Edits to a minibinder against UPF0250 protein Sde_3336

The target is UPF0250 protein Sde_3336, from Gammaproteobacteria: MSNQEPPKIEFPCPDYPIKTLGVASDEFLDVVLAVMDKHAPGFDRDKLEVRASSKGKFQSYTVYITATGIEQLQAIHEDLKKHPGTRMVM

The starting design is a 66-residue minibinder: QKLTKKQIAFLENYPFYKKAVKEFADYLIKNNKKEDVEVFDILEKSEFSKEFKEYVKELEEKVLSQ

Co-folded model of the target and the binder:
Amino acid sequence: MSNQEPPKIEFPCPDYPIKTLGVASDEFLDVVLAVMDKHAPGFDRDKLEVRASSKGKFQSYTVYITATGIEQLQAIHEDLKKHPGTRMVM
Amino acid sequence: QKLTKKQIAFLENYPFYKKAVKEFADYLIKNNKKEDVEVFDILEKSEFSKEFKEYVKELEEKVLSQ
């Protein structure tokens, strides 16, 4: 096995998951969805997945997008990380 | 549609994933916010490789040992 050449994702990549972990609030969810509307218009809102942390203080919001390139993914991550409710973007 | 094994392997080796987890762990230590380790529960429940989850666990243990 070699870690020097990991498998590459081909673009466009449909149903690419973006996970944003942060505060459990509807206001923060609206921020996540707005970032996705900006960078990946046309994503399916019905596919949104929500998971809660053990005490419910945090949630992840998984949005499935068509990923078009590394630059797009970086821009999404940067915009999400700017928000104070964000803890992690994956 | 779920990601393939190749897509998962790429994402887990992509600098943003490892960097994101490390930055979060460092943030918790620097700001004395150990109660926020609860975020890591979500990663354990999520569909990631054993190798990535082991990395996450190592960082979680580092936070808790502070």

The site centres on the target's strands, where Leu21, Phe58, Met88 and Met90 offer a hydrophobic surface bordered by Arg87 and the loop from Ser53 to Lys57. The binder's second helix lies against this surface, while its first helix reaches from the methionines to target Pro7, Ile9 and Ile70. Every structure and binding effect described here is computed, not measured. Each step edits the best design so far, called the reference, which is initially the starting design.

Step 1 combines Glu23Lys and Leu43Phe, which seem to hurt predicted binding severely. In the reference, binder Glu23 on the first helix forms a salt bridge with target Lys81, and Leu43 on the second rests against target Leu21, Met88 and Met90. The variant cannot be placed reliably. Charge repulsion, crowding by the ring, or both could be responsible.

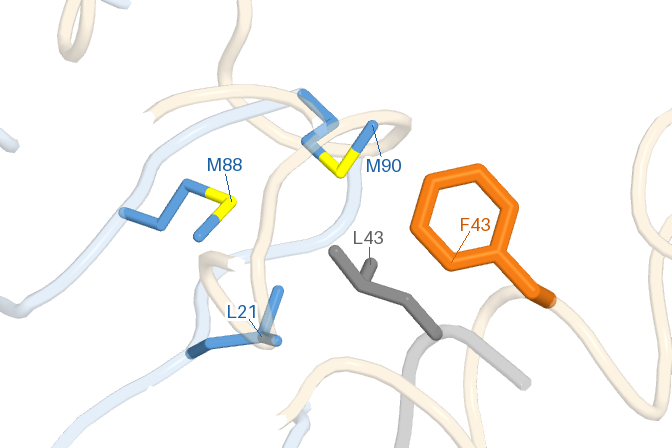
Leu43Phe is overlaid on the earlier pose, with the old side chain gray, the new one orange, and target Leu21, Met88 and Met90 blue. Only one of the repeated predictions is pictured each time, with dashes for its possible hydrogen bonds; the description keeps to bonds found in a majority of the models.

Step 2 evaluates Ala20Pro with Phe24Asp, and the computed call is strongly unfavorable. On the binder's first helix, Ala20 only grazes target Met88 and Val89, whereas Phe24 lies against Arg87 and Met88. No dependable complex emerges. Proline may distort the helix, and aspartate offers little of the ring's nonpolar surface.

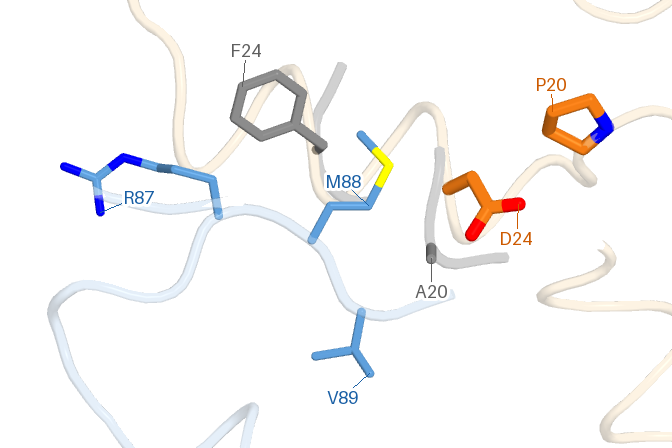
Phe24Asp and Ala20Pro are overlaid on the earlier pose beside target Arg87, Met88 and Val89.

When it comes to Val39Trp in step 3, predicted binding gets worse. Tryptophan on the second helix meets the same target residues as valine, Leu21, Phe58 and Arg87, but binder Asp36 loses its salt bridge to Arg87. The bulky indole plausibly disturbs that neighbouring pair.

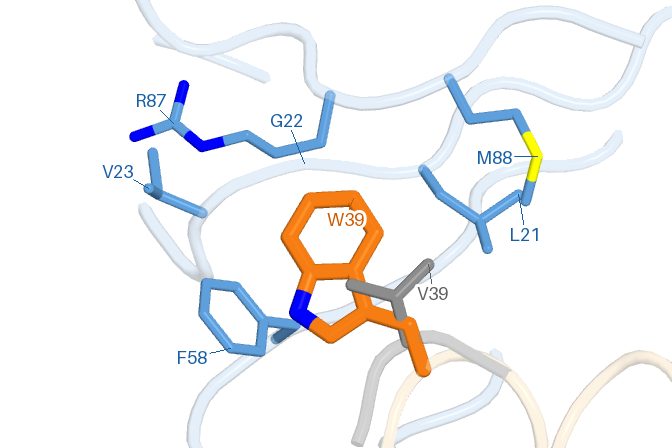
Val39Trp is shown with target residues including Leu21, Phe58 and Arg87.

For Phe10Met with Lys45Leu in step 4, the predicted binding outlook is neutral. On the first helix, methionine keeps contact with target Pro7 and Ile9 but loses Ile70. On the second, leucine gives up a hydrogen bond to the backbone of target Ala52. Binder Gln1 gains hydrogen bonds to target Glu49 and Tyr64, and binder Gln7 to Asp15, perhaps offsetting packing lost at binder Gln7, Leu43 and Phe48. The starting design remains the reference.

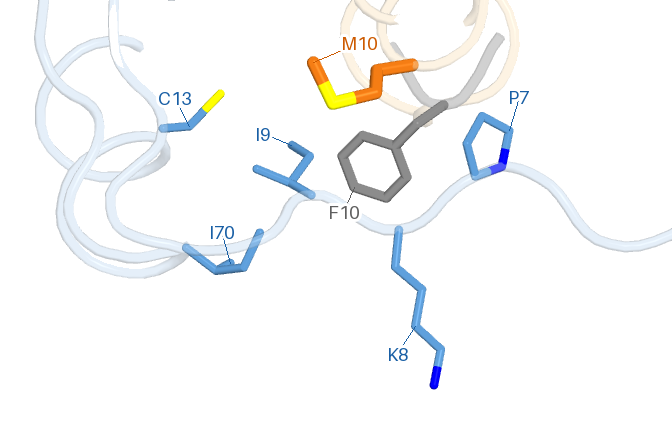
Phe10Met is shown with target residues including Pro7, Ile9 and Ile70.

In step 5, the Tyr14Lys and Glu38Ala edits seem to hurt greatly in the prediction. Binder Tyr14, on the first helix, had touched target Ile70. Glu38, on the second, had hydrogen-bonded to target Ser53 and the backbone of Lys55, Gly56 and Lys57. The variant's placement is uncertain. Alanine cannot supply those bonds, although losing the tyrosine may also matter.

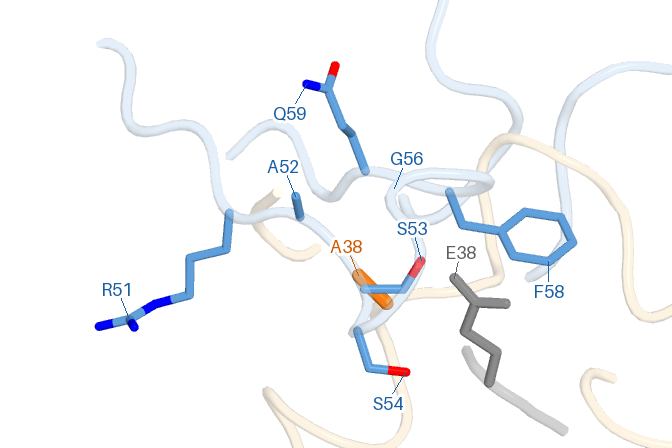
Glu38Ala is overlaid on the earlier pose near target Ser53, Gly56 and Phe58.

In step 6, the Asp36Glu variant's modelled grip on the target is tighter than before. Aspartate on the second helix had paired with target Lys57 and Arg87 and touched Phe58. Glutamate drops the Lys57 bridge, keeps the other contacts and also packs against Arg87. Its extra methylene may let the same charge sit more comfortably. This design becomes the reference.

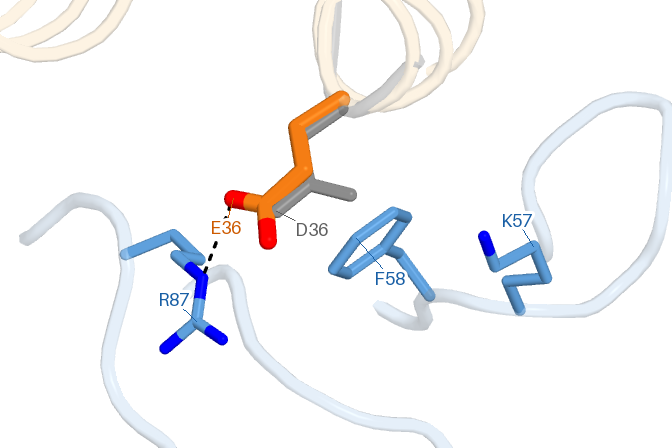
Asp36Glu is shown with target Lys57, Phe58 and Arg87.

Step 7 pairs Glu38Asp with Asp41Glu, which seem to hurt predicted binding severely. Binder Glu38 had held the target's Ser53 to Lys57 loop, with Asp41 hydrogen-bonded to Ser54. Both charges are preserved, yet no convincing bound arrangement results, suggesting that side-chain length matters at one or both positions.

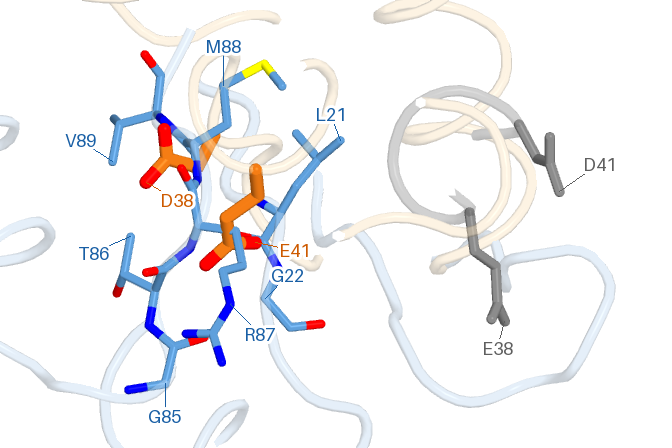
Glu38Asp and Asp41Glu are overlaid on the earlier pose, with target Leu21, Arg87 and Met88 among the residues drawn.

Step 8 evaluates Glu12Tyr, and the computed call is strongly unfavorable. Binder Glu12, on the first helix, has no persistent contact with the target, and the tyrosine variant cannot be positioned with confidence. The contacts do not explain this result.

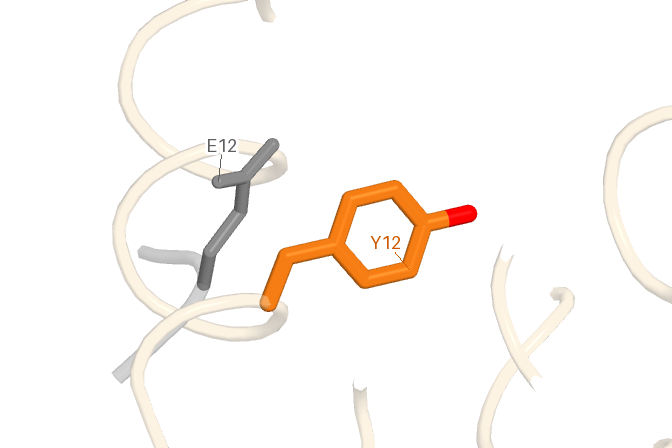
Glu12Tyr is overlaid on the earlier pose, with no target residue close enough to draw.

With Glu36Gln and Ile42Glu in step 9, predicted binding gets much worse. Binder Ile42, on the second helix, had nestled among target Leu21, Ala52, Ser53, Phe58, Gln59 and Ser60. The new complex is poorly defined. Burying a carboxylate there is probably costly, and glutamine also removes the charge that paired with target Arg87.

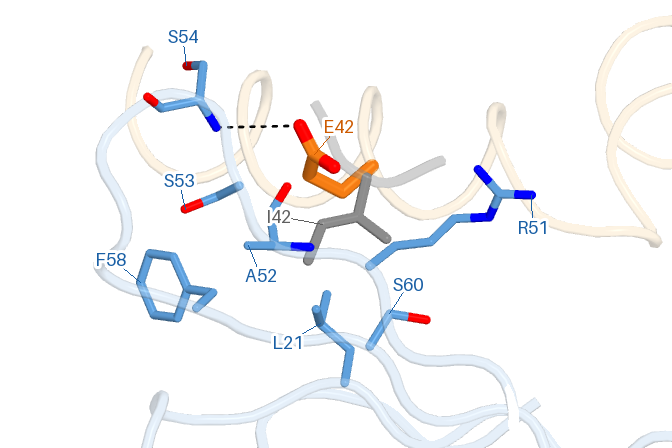
Ile42Glu is shown with target residues including Leu21, Ala52, Phe58 and Ser60.

For Glu36Met with Ile42Tyr in step 10, the predicted outlook is strongly negative. Methionine cannot form the salt bridge to target Arg87, and tyrosine may be too large for the space isoleucine filled beside Leu21 and Phe58. No reliable pose appears, and the two effects cannot be separated.

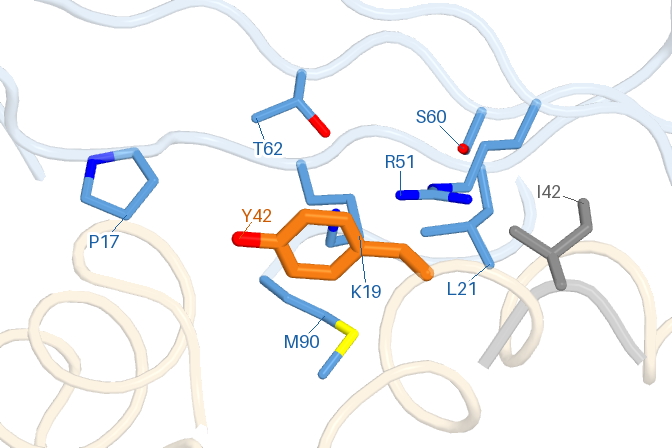
Ile42Tyr is overlaid on the earlier pose near target Leu21, Arg51 and Ser60.

In step 11, the Lys45Ser edit seems to hurt greatly in the prediction. Binder Lys45 had made backbone-mediated hydrogen bonds with target Arg51 and Ala52, and the variant has no settled placement. Since leucine was tolerated in step 4, alongside another edit, serine's small size or weaker helix preference may matter more than the lost charge.

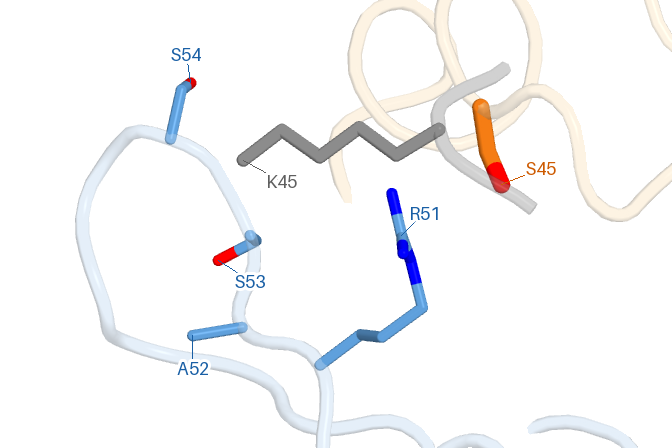
Lys45Ser is shown with target Arg51, Ala52, Ser53 and Ser54.

In step 12, the Glu23Phe and Phe40Tyr variant's modelled grip is far looser than before. Binder Glu23 had paired with target Lys81, and Phe40 on the second helix had leaned on Met88. The variant's contacts are uncertain. Either the missing salt bridge or a hydroxyl placed near methionine could contribute.

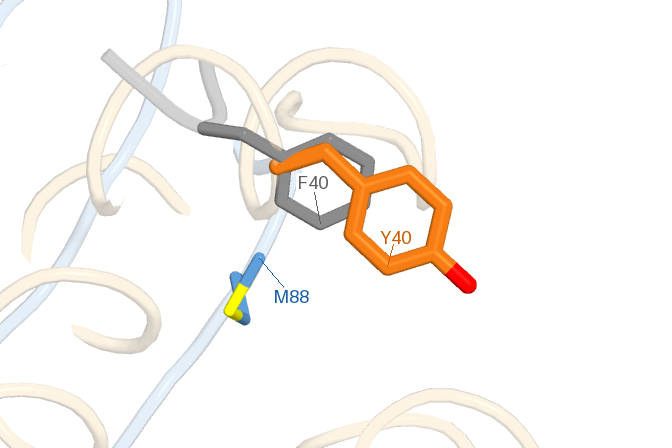
Phe40Tyr is overlaid on the earlier pose beside target Met88.

Step 13 combines Val39Trp and Phe52Gln, which seem to hurt predicted binding severely. Binder Val39 had met target Leu21, Phe58 and Arg87, and Phe52 on the third helix had covered Met90. Tryptophan alone still allowed a defined complex in step 3, whereas this pair does not. A polar residue at 52 may therefore add harm, though the reference differs between the two steps.

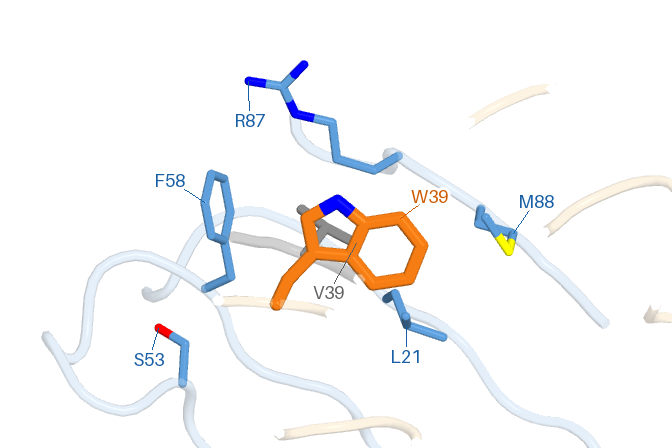
Val39Trp is shown with target Leu21, Ser53, Phe58, Arg87 and Met88.

Step 14 evaluates Ile8Arg with Glu12Tyr, and the computed call is favorable. Neither first-helix position had a lasting target contact. Now binder Arg8 lies against target Pro7 and Ile9, and Tyr12 against Ile9. The pose shifts: binder Leu11 reaches target Pro7, Asn13 hydrogen-bonds to Tyr16 and Val21 meets Met88, while binder Leu3 leaves Pro17 and Glu23 loses Lys81. Because Glu12Tyr alone fared far worse on the same reference, its effect appears to depend on Arg8, which is untested alone. Both edits enter the reference.

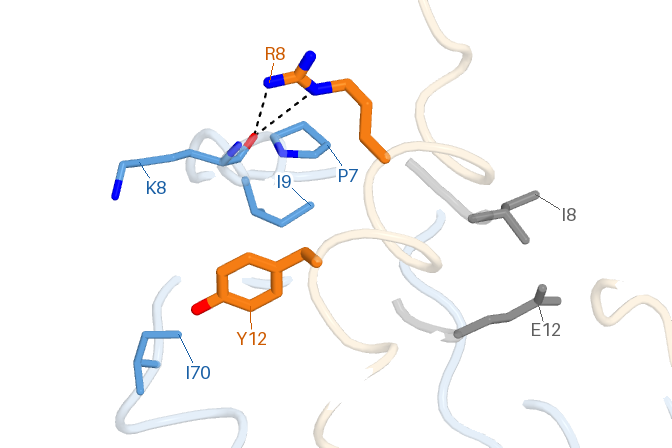
Ile8Arg and Glu12Tyr are shown near target Pro7, Lys8, Ile9 and Ile70, with the old binder overlaid on the new pose.

When it comes to Ala9Asp and Lys45Ser in step 15, predicted binding gets worse. Aspartate on the first helix loses alanine's contact with target Tyr16, and serine only brushes Arg51, where lysine had a backbone hydrogen bond. The binder moves, so that its Phe10 meets target Pro6 and Pro7 and its Glu47 pairs with Lys19, but the recently gained contacts of Leu11, Tyr12 and Asn13 disappear. A charge beside Tyr16 may be unwelcome, though serine was already harmful alone.

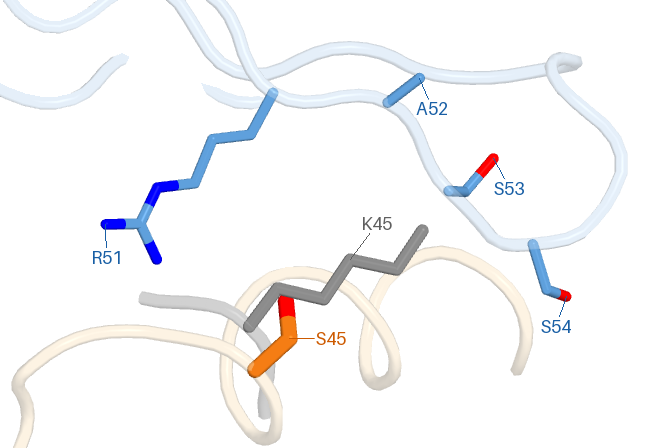
Lys45Ser is shown beside the target stretch from Arg51 to Ser54.

For Lys45Asp in step 16, the predicted outlook is strongly negative. The reference has a backbone hydrogen bond from this position to target Arg51, while the variant yields no trustworthy complex. Aspartate, like serine, is short and less suited to a helix than lysine or leucine, which could explain the pattern here.

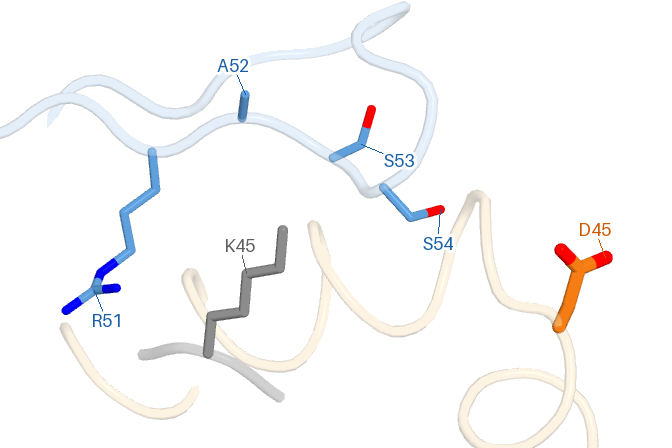
Lys45Asp is overlaid on the earlier pose beside target Arg51, Ala52, Ser53 and Ser54.

In step 17, the Val21Pro and Glu38Ser edits seem to hurt greatly in the prediction. Binder Val21 had rested on target Met88, and Glu38 had bonded to the Ser53 to Lys57 loop. The binding mode is now unresolved. Proline may kink the first helix, and serine probably lacks the reach and charge to hold the loop.

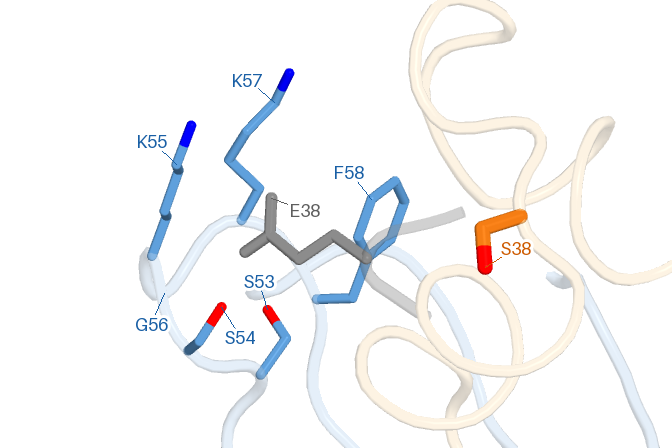
Glu38Ser is overlaid on the earlier pose beside target Ser53 through Phe58.

In step 18, the Leu11Tyr and Phe16Leu variant's modelled grip is tighter than before. On the first helix, Tyr11 keeps leucine's contact with target Pro7, while Leu16 gives up phenylalanine's contact with His77. Aromatic rings often stack well on proline, which may explain the gain, but neither edit is isolated. Both enter the reference.

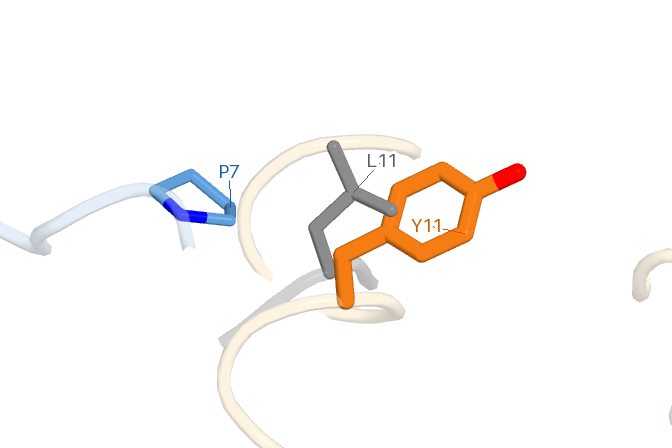
Leu11Tyr is shown with target Pro7.

The best design carries Ile8Arg, Leu11Tyr, Glu12Tyr, Phe16Leu and Asp36Glu. It is predicted to bind far better than the start, and its interface is modelled with confidence. Its sequence is: QKLTKKQRAFYYNYPLYKKAVKEFADYLIKNNKKEEVEVFDILEKSEFSKEFKEYVKELEEKVLSQ

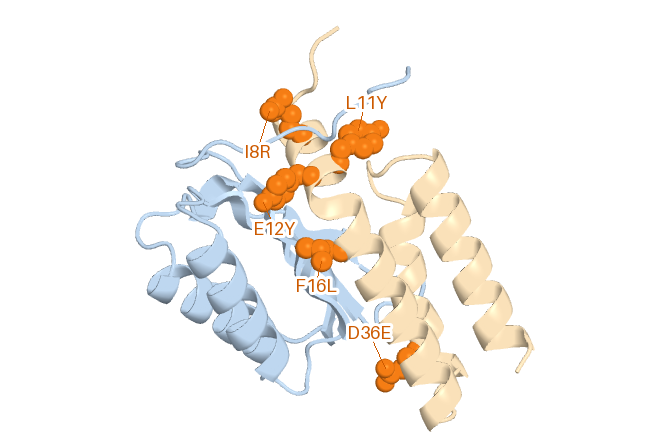
The whole final complex shows the target in pale blue, the binder in pale orange, and side chains that differ from the start as orange spheres.

Against this target, the predictions favor a hydrophobic centre with closely fitted polar edges. Binder Val39, Ile42 and Leu43 supply aliphatic side chains around target Leu21, while Tyr17, Val21, Phe24, Phe40, Phe48 and Phe52 cover target Met88 and Met90. At the edge, they favor glutamate at binder position 36 for target Arg87, and keeping Glu38 and Asp41 for the Ser53 to Lys57 loop. On the first helix, they favor Arg8 together with Tyr12 against target Pro7 and Ile9, and Tyr11 on Pro7, tested only alongside Leu16.

The predictions disfavor tryptophan at binder position 39, serine or aspartate at 45, and Tyr12 without Arg8. Less certainly, because the evidence comes from paired edits, they also argue against prolines in the first helix, shorter side chains at 38, and charged, polar or oversized replacements in the hydrophobic centre.